Target, a DUF3887 domain-containing protein from Microvirga: MAAVLVSLLMTEVTLAQVGPHAVINVSQSLLSVYNARDAAALRELLAPDLQTKYSVEDLQLTLARCHGLTHEIERFSLPSWGARRYGFFGVYAENSVLEMVLEIDEDEKIIHWVITDDVTAKDQQCALGAMP

Starting design, a 77-residue minibinder: MIDKEERDDIAMAGRYLAYMAAKQGREATEEEVREIVDEVLEFRGIDLPDEEYEKIFRWLVKLVKYWQKRYRERLKQ

The two are predicted to dock like this:
């Protein structure tokens, strides 16, 4: 199944070269606003439904929880291949390596974002949007 | 010939493969690991001598096995 899933994702990504670049570009914007702790700028990266759901104050609290986990992030890895608007990233922070899931819509706006030390955990303290 | 950032990219792509394999209750194959190495090298535009390539491939096989075990354990909890 992972071979089939990876093949399907790689096939789609190979056929649509724009997909990996879009999620990479969004991740770079996200890194900038994250380290700046700029909740207003973070809100502008979110899809309209999420902008309605989260106030700037909600995002300030989310960023505080996220920074408690990561501190400053130095960089993200390249995302996993095979998905057009989904990426699984390594998060290289000061003293830790964490996992990030980032999903965007066709307008390159964030619809799901998680940073975690364990992507399999049911409860995530640094997350926005609904898990699929 | 590959730098730290390139190695990190390969490691994390392998970690994702391990996560997917663990979710599916199966082992990632060596062919899948090879595909990961090839894809990252192609994306970065890196051409490695065969000897250096095989060292990276063997290293990633071990890393994927390690992370498969870790994810399987976590998924049981």

The site centres on target strands carrying Tyr86, Phe88, Gly90 and Tyr92, bordered by loop residues such as Leu78, Trp81, Val119 and Thr120. Target Arg75 supplies positive charge on one side, and Glu99 and Asp118 supply negative charge on the other. The binder lays helix 1 across this surface, with helices 2 and 3 reaching its edges. All structures and outcomes here are computed rather than measured.

## R74K

R74K, applied to the starting design, yields a looser predicted binder and is dropped. Binder Arg74, in helix 3, forms a salt bridge with target Asp118. Lysine keeps that bridge and also touches target Thr120, so the contacts alone do not explain the loss. Arginine's broad guanidinium group may suit this acidic edge better than a compact amine.

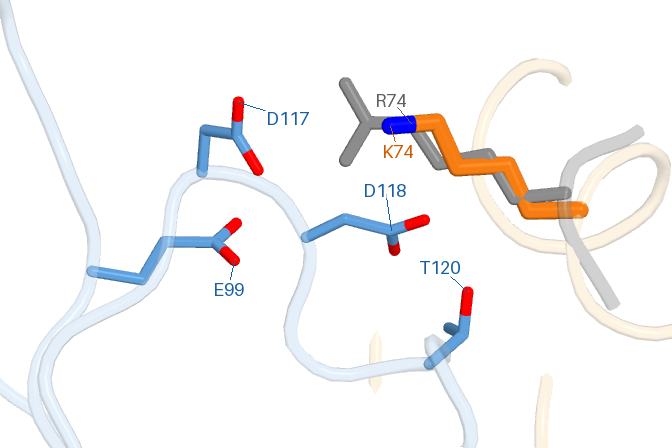
R74K beside target Glu99, Asp117, Asp118 and Thr120, with the old side chain gray, the new one orange and target residues blue. In every panel, a dashed line is a polar contact in that particular model; some don't hold up in repeat predictions, and the text doesn't count them.

## M20I and F43V

This double mutant's engagement with the target is predicted to fade, and neither substitution is kept. In helix 2, binder Phe43 rests against target His21, Leu78 and Trp81, whereas valine reaches only Leu78; binder Tyr16 picks up contact with Trp81. Position 20, in helix 1, has no stable target contact with either side chain. Because the substitutions come together, the loss cannot be assigned to either.

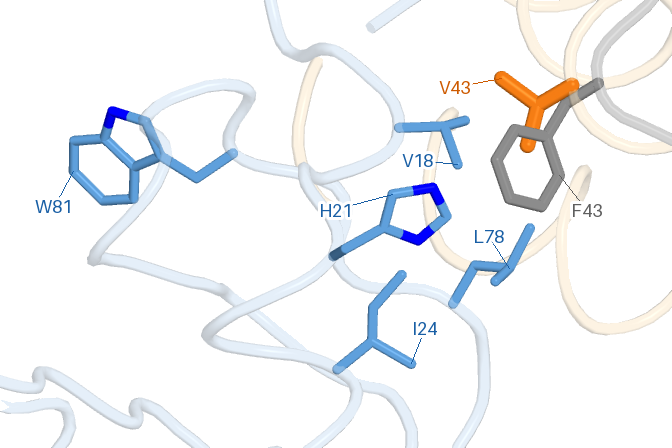
F43V with target Val18, His21, Ile24, Leu78 and Trp81.

## R15K and E32D

R15K with E32D, compared with the starting design, produces looser modelled binding, so both are set aside. Lysine preserves the salt bridge from binder Arg15, in helix 1, to target Glu99, and position 32 in helix 2 makes no lasting target contact before or after. Elsewhere, binder Asp8 loses a backbone hydrogen bond to target Tyr92. That may contribute, though neither substitution is tested alone.

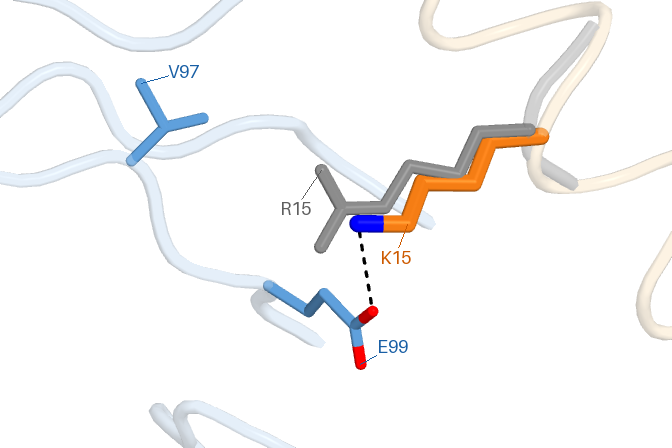
R15K with target Val97 and Glu99.

## R74Y

For the R74Y mutant, the computed result is a large loss of binding relative to the starting design, and Arg74 stays. Tyrosine cannot supply the positive charge that pairs with target Asp118, which is a plausible cause. The mutant's placement is too uncertain to say what the ring touches instead.

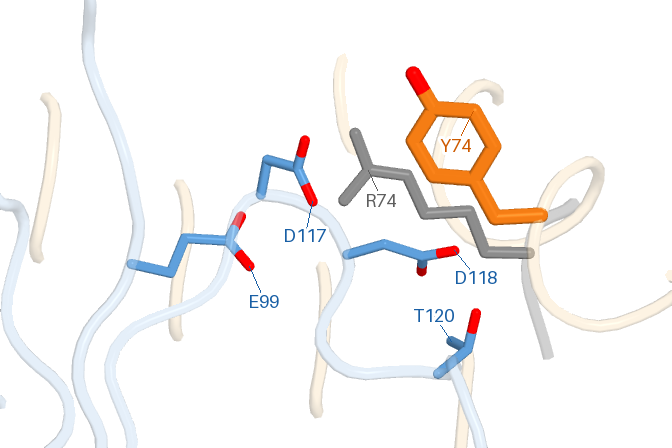
R74Y with target Glu99, Asp117, Asp118 and Thr120.

## D8E

The binder bearing D8E is predicted to stick to the target better than the starting design, and becomes the best design so far. In helix 1, glutamate keeps aspartate's salt bridge to target Arg75 and backbone hydrogen bond to target Tyr92, though it no longer lies snugly against Arg75. Binder Asp9 gains a bridge to Arg75, while Arg44 replaces Lys4 as the binder's like charge near it. The gain may reflect a better arrangement of this charged cluster.

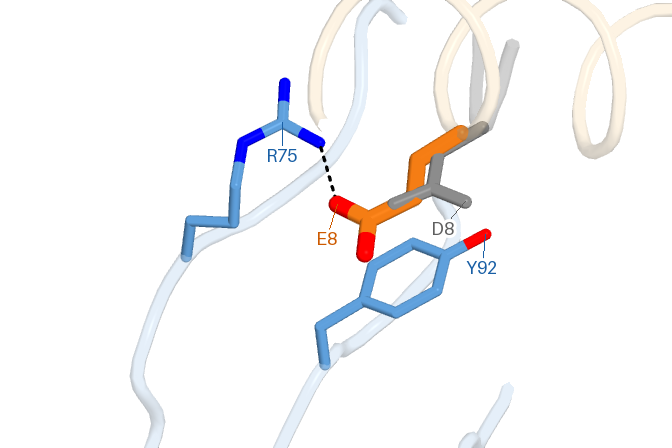
D8E with target Arg75 and Tyr92.

## Y16M

Y16M yields a much looser binder in the prediction and is discarded. Binder Tyr16, in helix 1, lies against target Ser80, Tyr86 and Phe88. Methionine retains Ser80 and Phe88 but loses Tyr86, suggesting that a flexible chain covers this aromatic patch less well than a flat ring.

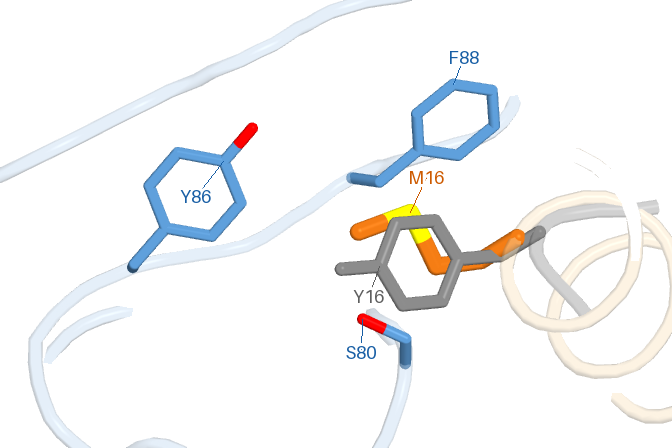
Y16M with target Ser80, Tyr86 and Phe88.

## M12W

The M12W mutant's engagement with the target is expected to intensify, and the substitution is carried forward alongside D8E. Binder Met12, in helix 1, touches target Ser77, Gly90 and Tyr92. Tryptophan keeps these, extends to Phe88, Phe89, Val97 and Glu99, and hydrogen-bonds to Tyr92. Binder Tyr19 also gains contact with Phe88, while Glu8 loses its backbone hydrogen bond to Tyr92. Target Gly90 has no side chain, which probably leaves room for the large indole ring to fill.

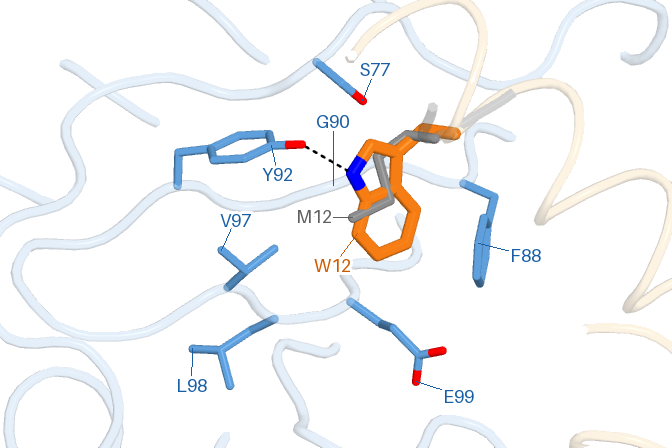
M12W with target Ser77, Phe88, Gly90, Tyr92, Val97, Leu98 and Glu99.

## D9I

D9I, compared with the best design so far, produces far looser predicted binding and is not kept. Binder Asp9, in helix 1, forms a salt bridge with target Arg75 and a hydrogen bond to the backbone of target Leu78. Isoleucine still touches Leu78 but can make neither polar interaction, and binder Glu5 loses its own bridge to Arg75. The carboxylate appears to anchor this end of the helix.

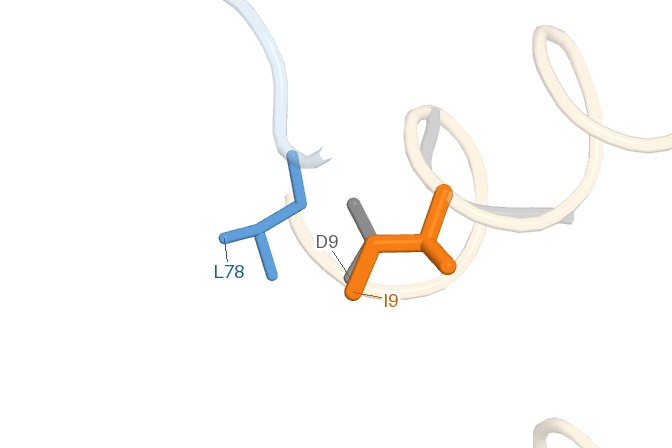
D9I beside target Leu78, with the old binder laid onto the new pose.

## Y71N

For Y71N, modelled binding shows a large loss relative to the best design so far, so Tyr71 remains. This helix 3 tyrosine hydrogen-bonds to target Glu99, while the shorter asparagine has no consistent target contact. The binder shifts, and its Trp12 loses both packing and hydrogen bonding with target Tyr92. Tyr71 may therefore help seat the wider interface.

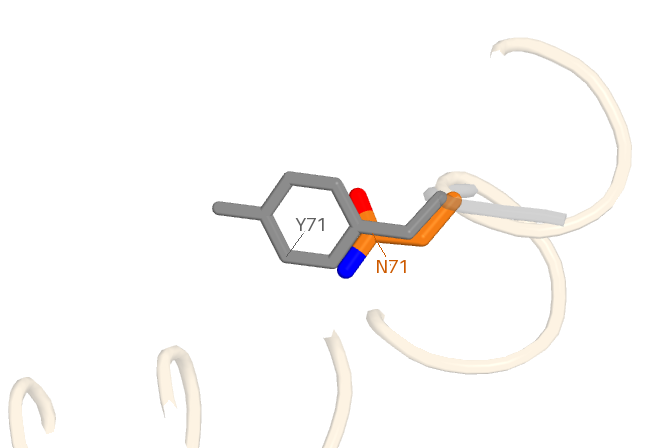
Y71N, with the old binder laid onto the new pose and no target residue close enough to draw.

## F43D

The binder bearing F43D is predicted to stick about as well as the best design so far, which keeps Phe43. The helix 2 ring touches target His21, Ile24, Leu78 and Trp81, and aspartate maintains none of these contacts. The contacts do not explain the parity; this patch may contribute less than its size suggests.

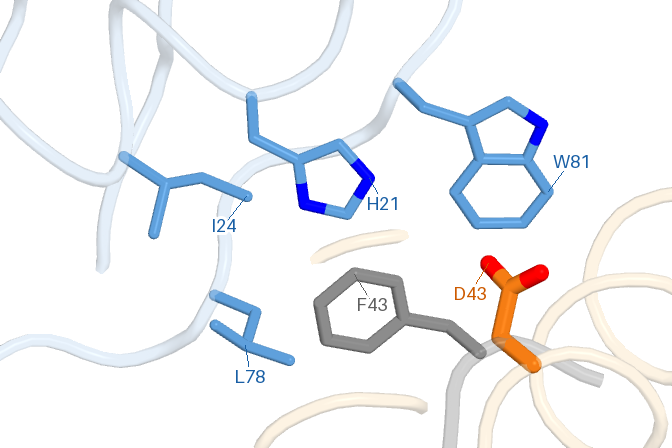
F43D with target His21, Ile24, Leu78 and Trp81.

## Y16F

Y16F yields a binder computed to be roughly equivalent to the best design so far, and is not adopted. Phenylalanine meets target Ser80, Tyr86 and Phe88 just as tyrosine does, although binder Tyr19 loses touch with Phe88. Read alongside Y16M, this suggests that the ring matters at position 16 and the hydroxyl is dispensable.

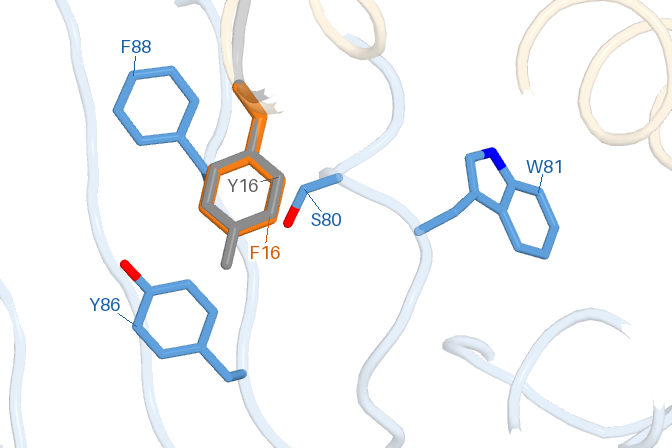
Y16F beside target Ser80, Trp81, Tyr86 and Phe88, with the old binder laid onto the new pose.

## L75T

The L75T mutant's engagement is predicted to weaken, and leucine is retained. Binder Leu75, near the end of helix 3, sits against target Thr120, which threonine only grazes. The shorter, more polar side chain probably covers this loop less effectively.

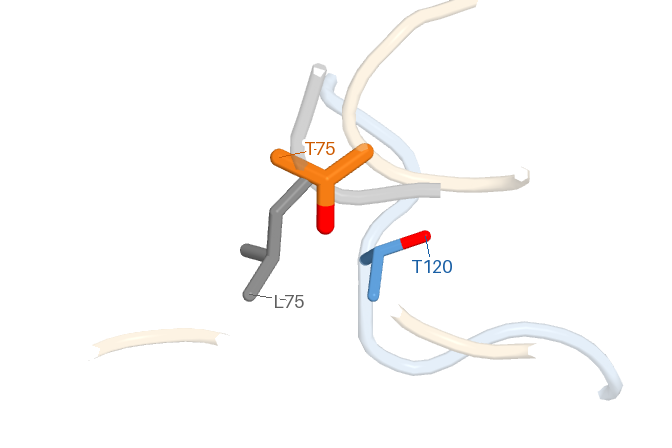
L75T with target Thr120.

## E8R

E8R produces much looser computed binding than the best design so far and is dropped. Arginine still contacts target Tyr92, but it puts a positive charge beside target Arg75, where binder Glu8 forms a salt bridge. Binder Asp9 also loses its bridge to Arg75, and Trp12 no longer nestles against Tyr92. Repulsion that unsettles neighbouring interactions is the likely explanation.

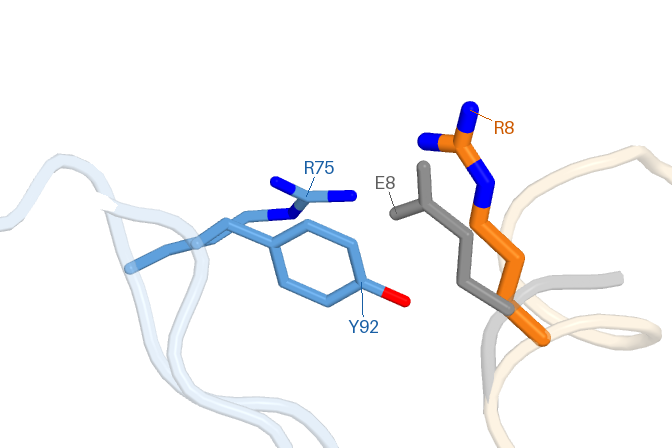
E8R with target Arg75 and Tyr92.

## Y71R

For the Y71R mutant, the predicted result is a large loss of binding, leaving the best design so far unchanged. Arginine replaces tyrosine's hydrogen bond to target Glu99 with a salt bridge. As with Y71N, however, binder Trp12 loses its hold on target Tyr92, and binder Arg15 fits less closely against Glu99. Both mutants suggest that tyrosine's shape supports its neighbours in a way that a complementary charge cannot replace.

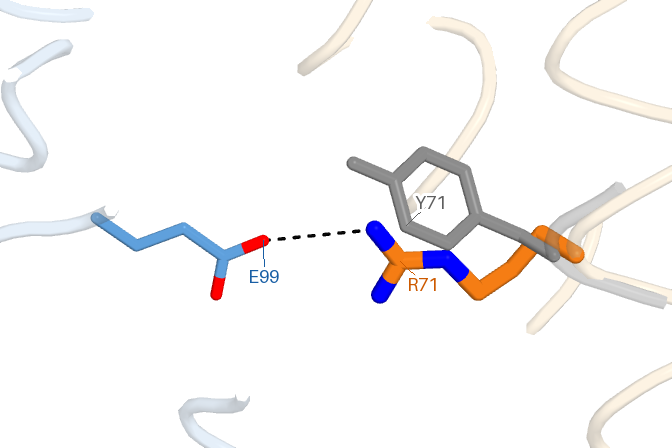
Y71R beside target Glu99, with the old binder laid onto the new pose.

## R74Q

The binder bearing R74Q is expected to stick far worse than the best design so far, and is set aside. At this stage binder Arg74 bridges to both target Glu99 and Asp118 and touches Thr120. Neutral glutamine keeps only the Thr120 contact. Charge seems central here, since glutamine and tyrosine each bring a large predicted loss and lysine a lesser one.

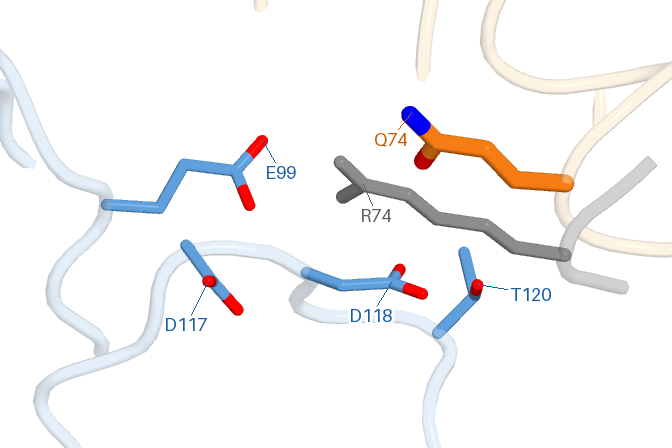
R74Q with target Glu99, Asp117, Asp118 and Thr120.

## E8D and Y19L

E8D and Y19L, applied together in helix 1, yield a tighter predicted binder, and both are carried forward. Binder Asp8 keeps the bridge to target Arg75 and adds a hydrogen bond to target Tyr92. Leu19 retains tyrosine's contacts with target Phe88 and Val119, nonpolar partners that suit leucine, but gives up Thr120. Meanwhile, binder Asp9 loses its bridge to Arg75, and Lys4 again lies near that like charge. Neither substitution can be credited alone, and E8D reverses a change that was favored in the earlier background.

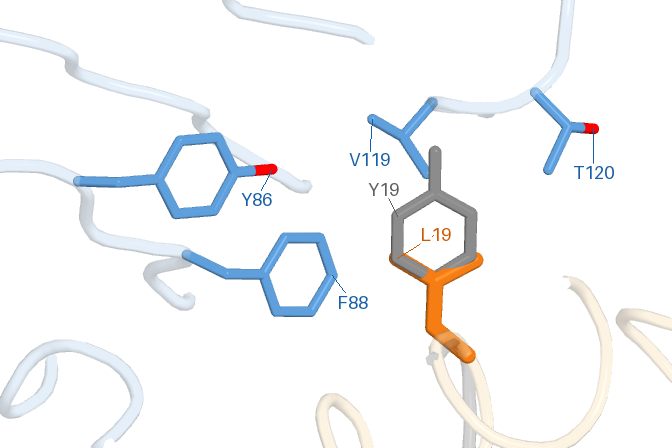
Y19L with target Tyr86, Phe88, Val119 and Thr120.

## E39N

The E39N mutant's modelled engagement remains about steady, and the substitution is not kept. Binder Glu39, in helix 2, only brushes target Trp81, while asparagine settles against it. As with F43D, changing contact near this tryptophan appears to make little difference.

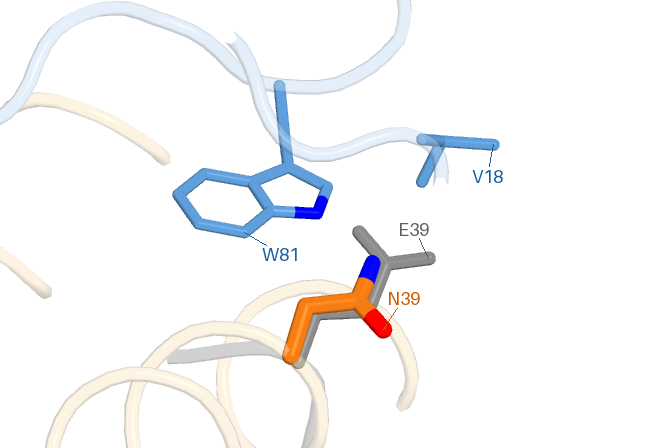
E39N with target Val18 and Trp81.

## The final design

The best design overall is the one reached with E8D and Y19L: MIDKEERDDIAWAGRYLALMAAKQGREATEEEVREIVDEVLEFRGIDLPDEEYEKIFRWLVKLVKYWQKRYRERLKQ

Position 8 has returned to aspartate, so it differs from the start only by M12W and Y19L. It is predicted to bind far better than the starting design, and its interface is modelled with confidence.

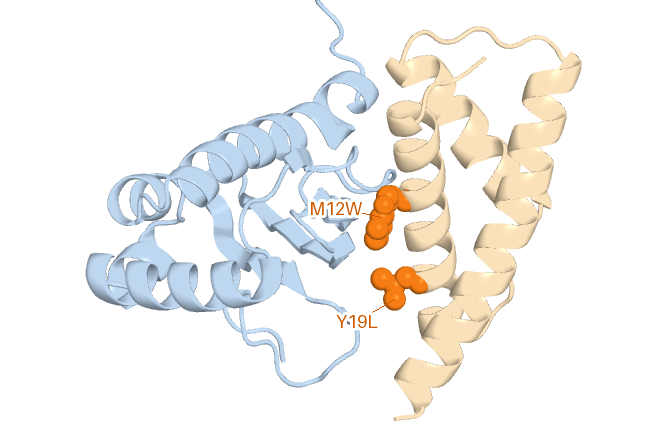
The whole final complex, with the target pale blue, the binder pale orange and the side chains changed by M12W and Y19L as orange spheres.

## What this target wants

The predictions favor a helix that covers the target's strands with large nonpolar side chains: tryptophan at binder position 12 over Gly90, and tyrosine or phenylalanine at 16 against Tyr86 and Phe88. Leucine at 19 fits beside target Phe88 and Val119, though its support comes only from a double mutant.

Around this core, they favor complementary charges. Acidic binder residues at 5, 8 and 9 face target Arg75, with aspartate or glutamate serving at 8 and Asp9 also bonding to the Leu78 backbone. On the other side, binder Arg15 and Tyr71 meet target Glu99, Arg74 bridges Glu99 and Asp118, and Leu75 covers Thr120.

The changes to avoid, as modelled, are a positive charge at 8, a nonpolar replacement at 9, loss of the ring at 16 or 71, a small polar residue at 75, and replacement of Arg74, especially by a neutral side chain. Helix 2 positions 39 and 43 look more tolerant, as the single substitutions tried there leave predicted binding about the same.